Mutational analysis of an antibody Fv against an AsnC-family regulator

The target is an AsnC-family transcriptional regulator from Paracoccaceae, possibly a single domain of it. The site comprises the end of a helix, the loop that follows, and a neighboring loop and helix. All structures and binding outcomes described here are predictions from modeled complexes, not measurements.

Target sequence: MTTCVYIQLRCKPGTTYKVAEEIALREIHSELYSTSGEYDLLMKLYIPGDADVGKYINENLLSIPGIERSLTTITFKAF

Starting Fv: VH: EVQLQQSGADLVKPGASVKLSCTASGFSSNNFVIHWVKQRPEQGLEWIGRILIAYGVTKYDPKFQGKATITTDTSSNTAYLQLSSLTSEDTAVYYCASKAHHQPYFFSYWGQGTSVTVSS VL: DIQMTQSPASLSASVGETVTITCRASGNIYGLLAWYQQKQGKSPQLLVYSASNLADGVPSRFSGSGSGTQYSLKINSLQPEDFGSYYCQHRNAYYATFGGGTKLEIK

The predicted pose of the binder on its target:
């Protein structure tokens, strides 16, 4: 069983597409979009059932240079 | 339907180079990753590296640094694997592979394989 | 980097038997493991992803299980089309590595 999360990322000015490239190369996302507003990227991903959610995100996503802020939304039931 | 079509078999001499191709179709964008995998009969499967088609960004297994060069032609959704300074150890079938969009990591799509034979 | 040790290297069985193939990881891989089937002269085909999820179109006689460092592929009631080679694979955000393979032959 895998946990579905949505993550919004705020990137340093001028780094958004480089951050997106690294996410795409790592293939950690299910969906990835650039967005308007307070955040620059919106990402959907699935956490492996055995992994600690916070540790997984920290090791596989937040290590990317250029990320200033993140907001993780954990989902529960899909309708 | 996603398909990966690879170039035909090659017979090459030691010390030469060879360039293999893998053309992807059926993806909704060029923002996807192609992986290259080597298979020798005695050695099983070995991951060589990967390339993000849209931007040409690569990552290699350390064992293949200097041996393999992965490149892309984004206009044709084609990845290339170039092998240099060929030896008998390079005789193998080479596959390209990719994951399905909606699933993490694992290779749902495989090319048919390209046989490379290095002989004098 | 994580290394995968797959066993057995070869296995003979009859149609209708149940077989189990195992992979051991050199460290915790958190279920990030797939199983592939490769028939003679063909490309690998994904059977199981994320340790226990069957890929589309894979018969329910295949099942994957395991956690931590120990993983298994079980094939119940073997069919003639199940003979071939099987490989486990660990993959993460940084690399992929395969087990040594298991050749499943008809007895």
């Amino acid at each position: 069983m895998t946990t579905c999360v949505y993550i919004q990322l705020r990137c340093k000015p001028g780094t958004t597409y480089k951050v997106a490239e690294e996410i795409a190369l790592r293939e950690i996302h299910s969906e990835l979009y650039s967005t308007s507003g307070e955040y620059d990227l919106l990402m959907k991903l699935y956490i492996p059932g055995d992994a600690d959610v916070g540790k997984y995100i920290n090791e596989n996503l937040l290590s990317i240079p250029g990320i200033e802020r993140s907001l993780t939304t954990i989902t529960f039931k899909a309708f | 339907e996603v398909q990966l079509q690879q170039s035909g078999a090659d017979l090459v001499k030691p010390g030469a180079s060879v360039k293999l191709s893998c053309t992807a179709s059926g993806f909704s964008s060029n923002n996807f990753v192609i992986h290259w995998v080597k298979q020798r009969p005695e050695q099983g499967l070995e991951w060589i590296g990967r390339i993000l088609i849209a931007y040409g960004v690569t990552k290699y297994d350390p064992k293949f640094q200097g041996k393999a060069t992965i490149t892309t032609d984004t206009s044709s959704n084609t990845a290339y694997l170039q092998l240099s300074s060929l030896t008998s150890e390079d005789t193998a079938v080479y596959y390209c592979a990719s994951k399905a969009h909606h699933q993490p990591y694992f290779f749902s799509y495989w090319g048919q394989g390209t046989s490379v034979t290095v002989s004098s | 980097d994580i290394q995968m040790t797959q066993s057995p290297a070869s296995l003979s069985a009859s149609v209708g038997e149940t077989v189990t193939i195992t992979c051991r990881a050199s460290g915790n891989i958190y279920g990030l493991l797939a199983w592939y089937q490769q028939k003679q002269g063909k490309s690998p085909q994904l059977l199981v992803y994320s340790a226990s999820n069957l890929a589309d179109g894979v018969p329910s006689r295949f099942s994957g299980s395991g956690s931590g460092t120990q993983y298994s592929l079980k094939i119940n009631s073997l069919q003639p089309e199940d003979f071939g080679s099987y490989y486990c694979q660990h993959r993460n955000a940084y690399y992929a590595t395969f087990g040594g393979g298991t050749k499943l032959e008809i007895k």

Numbering is sequential along each chain rather than by an antibody scheme. HC and LC mark the binder's heavy and light chains, and residues without a chain label belong to the target. Initially, the heavy chain covers E21, A24 and L25, the light chain meets R26, P48 and A51, and both converge on E27. Each variant is made from and compared with the current lead, at first the starting Fv.

If HC Y55H/LC Y94M is tested, it is expected to come out behind the current lead. The histidine adds a hydrogen bond to E21, but the methionine only grazes R26, giving up the tyrosine's packing there and its hydrogen bonds to R26 and the E59 backbone. That loss plausibly dominates, although neither mutation is isolated.

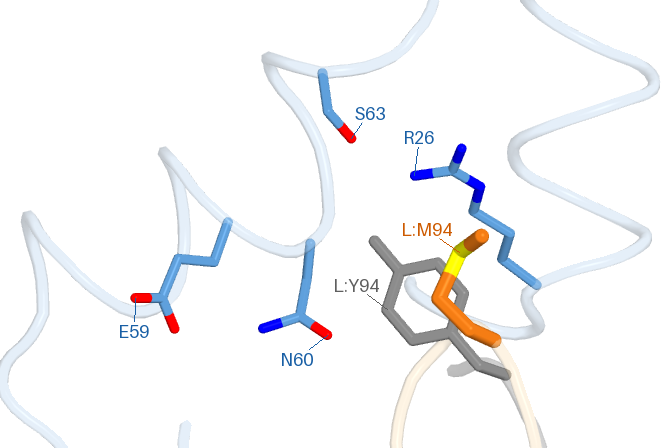
LC Y94M, with the old side chain in gray, the new one in orange, and target R26, E59, N60 and S63 in blue. Throughout, dashed lines are the polar contacts of just the one model drawn; the text follows the consensus of the predictions, so the two can differ.

HC L52I makes predicted binding much weaker. In CDR-H2, leucine rests against E21 and A24, whereas isoleucine meets L25, and HC V33 loses its own contact with L25. Branching closer to the backbone may disturb the fit against this helix.

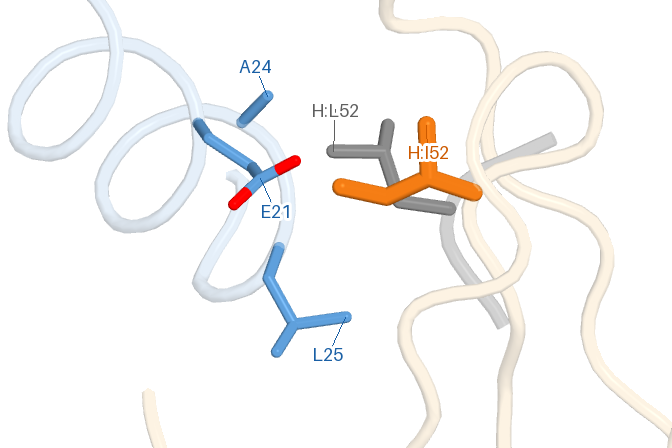
HC L52I beside target E21, A24 and L25.

The binder with HC R50K/V57L is predicted to bind more avidly and becomes the current lead. Lysine preserves arginine's packing against L25 and its hydrogen bond to that residue's backbone, while leucine reaches E21 where valine touched L25. The pair may fit the helix better, but their separate contributions are unresolved.

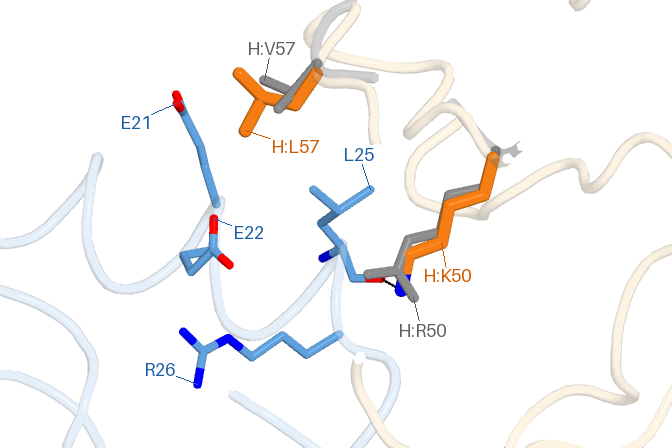
HC R50K/V57L with target E21, E22, L25 and R26.

The HC K50Y variant's computed affinity is far lower than that of the current lead. The complex cannot be modeled reliably, so its contacts are unknown. A rigid aromatic ring may not fit where the flexible lysine reaches the L25 backbone.

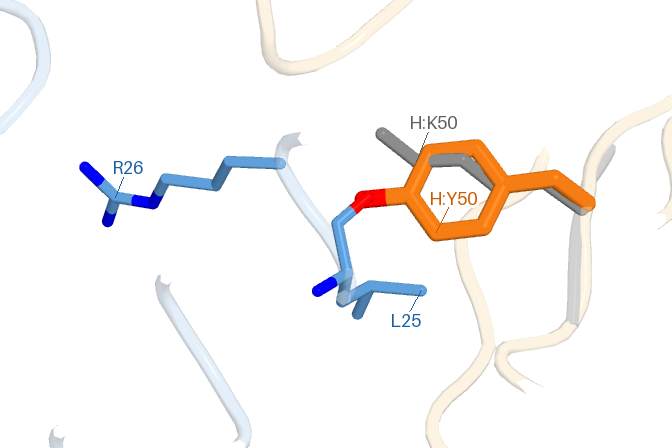
HC K50Y, superimposed on the earlier design's pose, near target L25 and R26.

The HC K50R/Y55F mutations compromise predicted affinity. Arginine still lies against L25 but here lacks the backbone hydrogen bond, while phenylalanine retains the contact with E21. This suggests a preference for lysine, though removal of the tyrosine hydroxyl could also contribute.

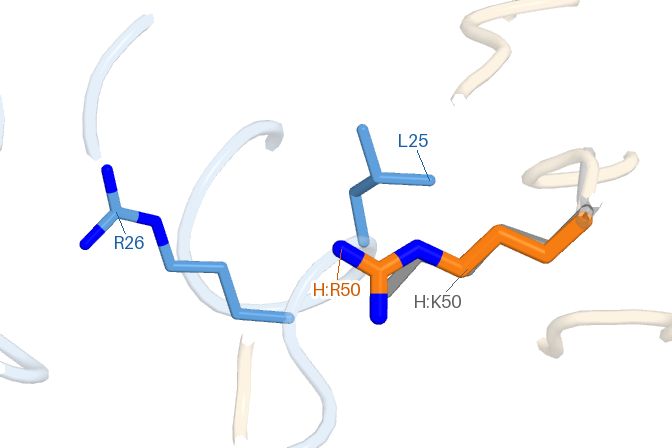
HC K50R with target L25 and R26.

The HC L57Q/LC Y30H change seems to do nothing to modeled binding, and the current lead stays. Glutamine only brushes the helix where leucine packed against E21, and the CDR-L1 histidine keeps the contact with A51 but not D50. Both positions appear tolerant, unless their effects cancel.

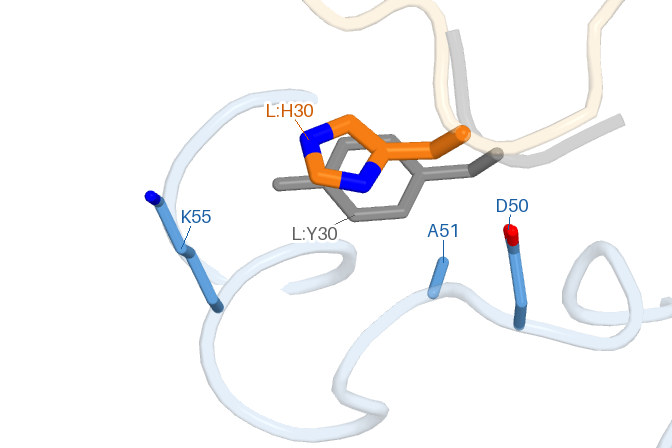
LC Y30H near target D50, A51 and K55.

If LC A93G is tested, it is expected to fall behind the current lead. This CDR-L3 alanine sits against R26 and N60, whereas glycine makes only glancing contact, and HC Y105 also loses its packing against I28. The methyl group probably fills a small space, and its removal may loosen the loop.

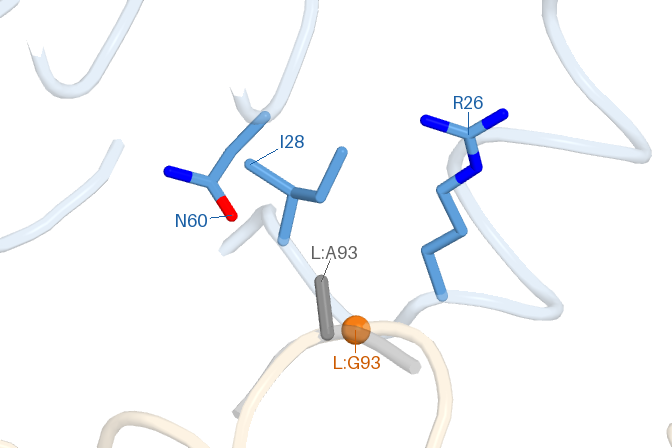
LC A93G with target R26, I28 and N60.

HC K99R/LC Y30V makes predicted binding stronger, and both mutations are carried forward. The CDR-H3 lysine simply rested against E27. Arginine forms a salt bridge with it, packs against E27 and H29, and hydrogen bonds to their backbones. Valine keeps the A51 contact and drops D50. The guanidinium group, able to donate hydrogen bonds in several directions, is the likelier source of the gain, but this variant does not separate the mutations.

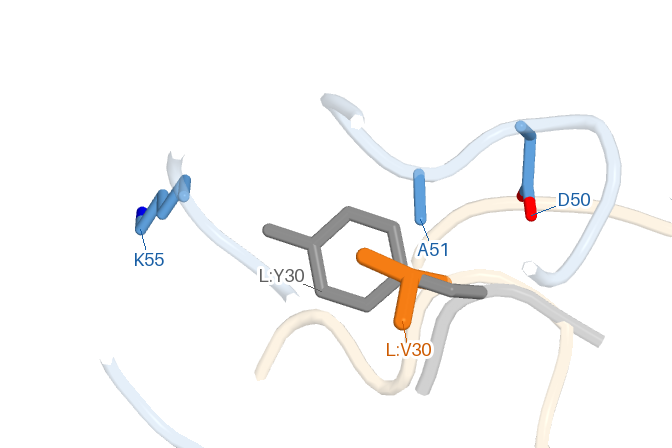
LC Y30V near target D50, A51 and K55.

The binder with HC S28T is predicted to bind about as avidly as the current lead and is not retained. Neither side chain at this CDR-H1 position steadily touches the target. HC H102 gains contacts with S30 and E31, without evident benefit.

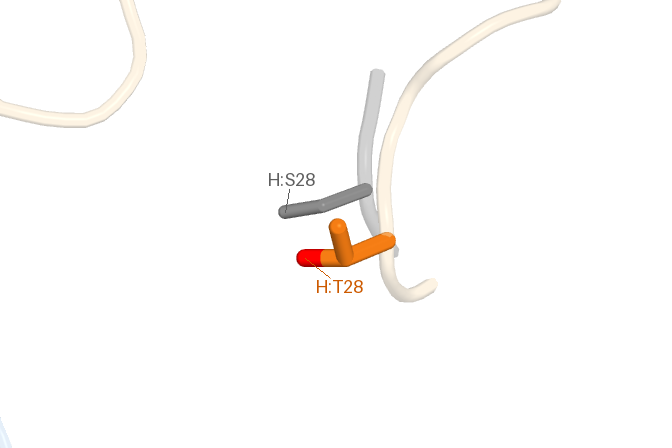
HC S28T, with no target residue close enough to be drawn.

The LC R91H variant's computed affinity is seemingly unchanged, so the current lead stands. Histidine gives up the salt bridge to E27 and scarcely reaches that residue. The heavy chain's contacts with the same glutamate may make this bridge dispensable.

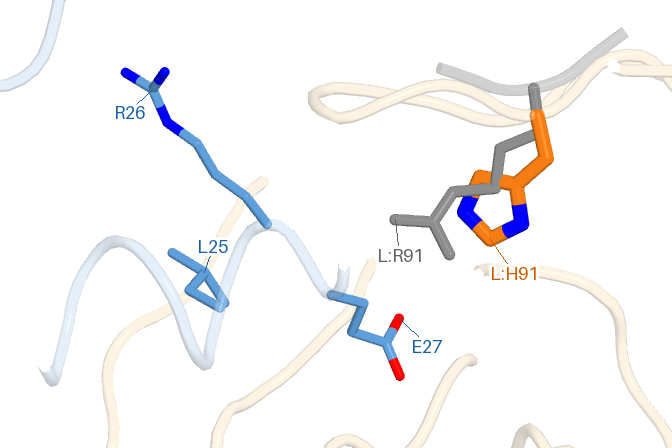
LC R91H with target L25, R26 and E27.

The HC P104F mutation leaves predicted affinity about the same and is not adopted. The CDR-H3 proline skims E27, I28 and Y46, while phenylalanine lies against T2 and Y46. The extra packing apparently brings no net advantage.

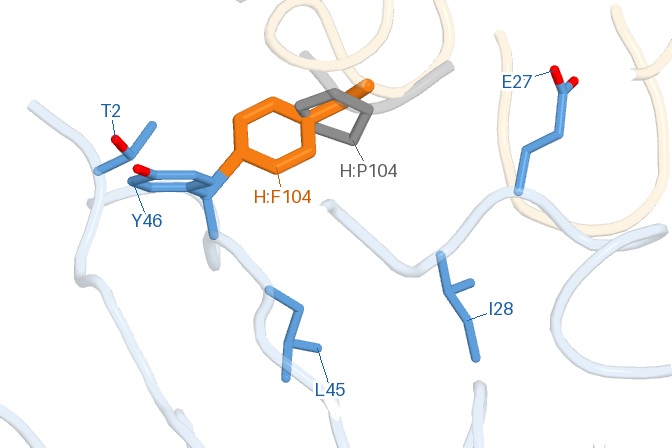
HC P104F among target T2, E27, I28, L45 and Y46.

The HC R99G change seems to hurt modeled binding. Glycine loses the E27 salt bridge along with the packing and backbone hydrogen bonds at E27 and H29, and a new contact between HC P104 and E27 does not compensate. This single mutation supports a contribution from the arginine itself.

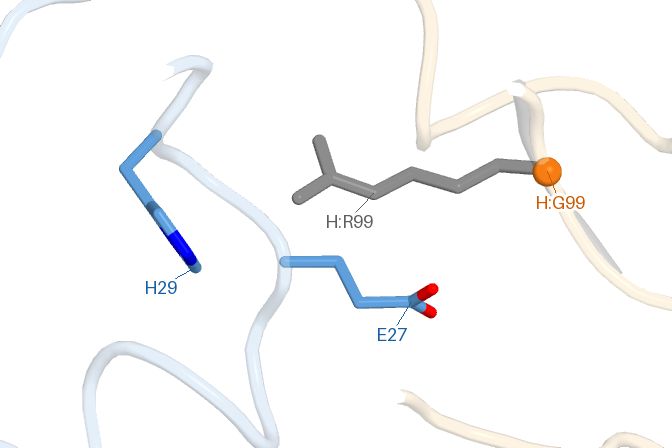
HC R99G beside target E27 and H29.

If HC R99N/LC V30P is tested, it is expected to trail the current lead. Asparagine hydrogen bonds to E27 but is uncharged and does not reach H29, while proline preserves the A51 contact. Loss of arginine's charge and length is the simplest explanation, though proline may also affect its own loop.

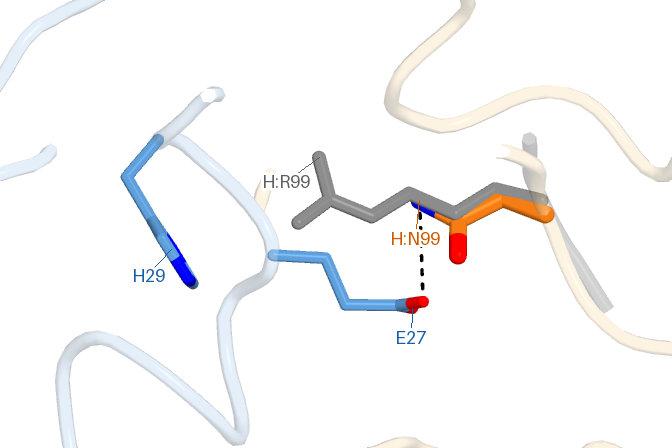
HC R99N beside target E27 and H29.

HC V33H makes predicted binding much weaker. Like valine, the CDR-H1 histidine contacts L25 and E27. New interactions appear elsewhere, including a salt bridge from HC K50 to E27, but HC L52 loses E21 and LC Y94 loses its hydrogen bond to the E59 backbone. A larger, more polar side chain at this central position may shift the whole interface.

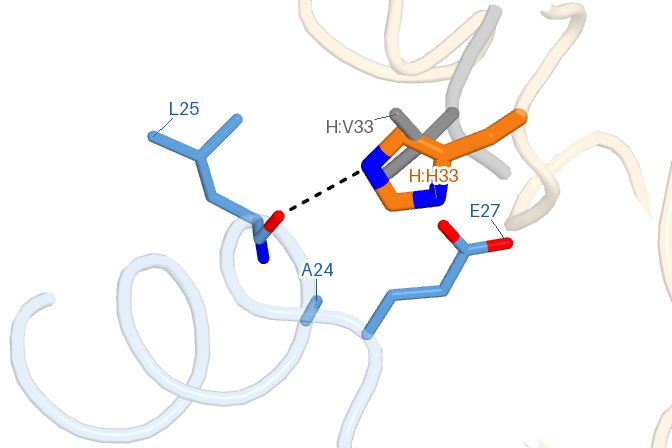
HC V33H with target A24, L25 and E27.

The binder with HC Y55S is predicted to bind more avidly and becomes the current lead. Serine touches E21 as tyrosine did. Elsewhere, HC H102 and LC R91 gain hydrogen bonds to the backbones of S30 and R26, respectively, and HC P104 settles against I28. The smaller residue may let the Fv seat better, but the local contact alone does not explain the gain.

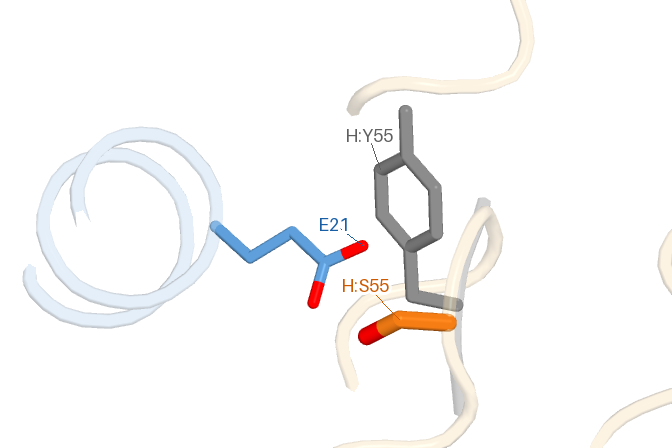
HC Y55S beside target E21.

The HC I51L/LC Y94P variant's computed affinity is lower than that of the current lead. Leucine, like isoleucine, hardly reaches L25. Proline forfeits the tyrosine's interactions with R26 and E59, and the backbone hydrogen bond between HC Y105 and E27 and the contact of LC V30 with P48 also disappear. Loss of the tyrosine is again the likely cause, though again it is not isolated.

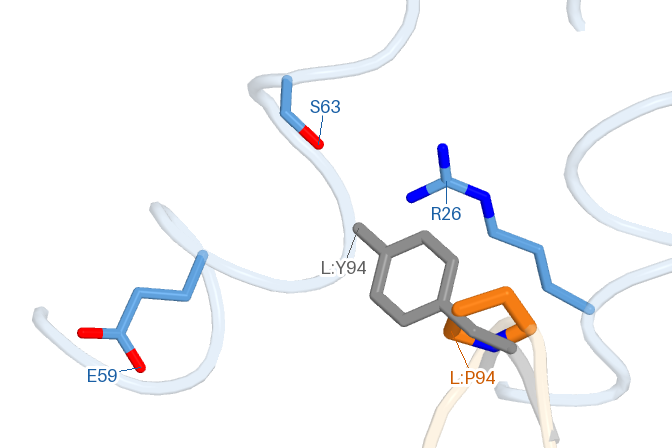
LC Y94P with target R26, E59 and S63.

The best design overall carries HC R50K/Y55S/V57L/K99R and LC Y30V. It is predicted to bind far better than the starting Fv, and its interface is modeled with confidence.

Final Fv: VH: EVQLQQSGADLVKPGASVKLSCTASGFSSNNFVIHWVKQRPEQGLEWIGKILIASGLTKYDPKFQGKATITTDTSSNTAYLQLSSLTSEDTAVYYCASRAHHQPYFFSYWGQGTSVTVSS VL: DIQMTQSPASLSASVGETVTITCRASGNIVGLLAWYQQKQGKSPQLLVYSASNLADGVPSRFSGSGSGTQYSLKINSLQPEDFGSYYCQHRNAYYATFGGGTKLEIK

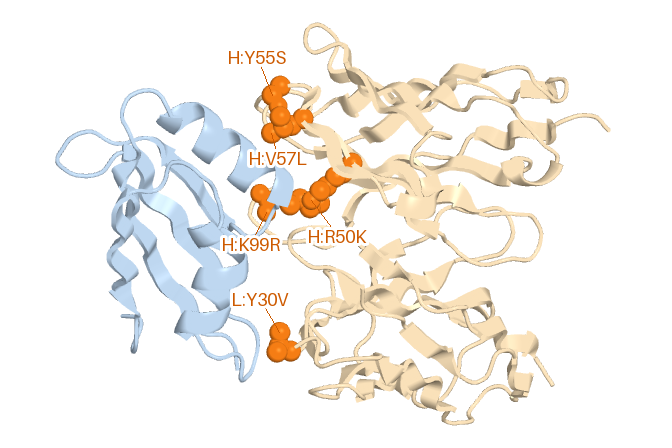
The final complex, with the target in pale blue, the binder in pale orange, and side chains that differ from the start as orange spheres.

The predictions favor a binder that combines close aliphatic packing on the E21 to L25 helical segment with polar recognition of the following loop. On the helix, they favor valine at HC 33, leucine at HC 52, a small serine at HC 55, and lysine at HC 50 to reach the L25 backbone, accompanied by leucine at HC 57. At E27 and H29 they favor the long, positively charged arginine at HC 99, with HC H35 and HC Y105, neither of which is varied, also hydrogen bonding to E27. Around R26 they favor alanine at LC 93 and probably tyrosine at LC 94, which supplies both packing and hydrogen bonds.

HC 28, HC 104 and LC 91 tolerate the substitutions tried, as HC 57 and LC 30 appear to. The predictions most strongly disfavor histidine at HC 33, tyrosine at HC 50 and isoleucine at HC 52, suggesting that added bulk or altered branching near L25 is best avoided. They also disfavor shortening HC R99 or stripping away the side chains that pack against R26.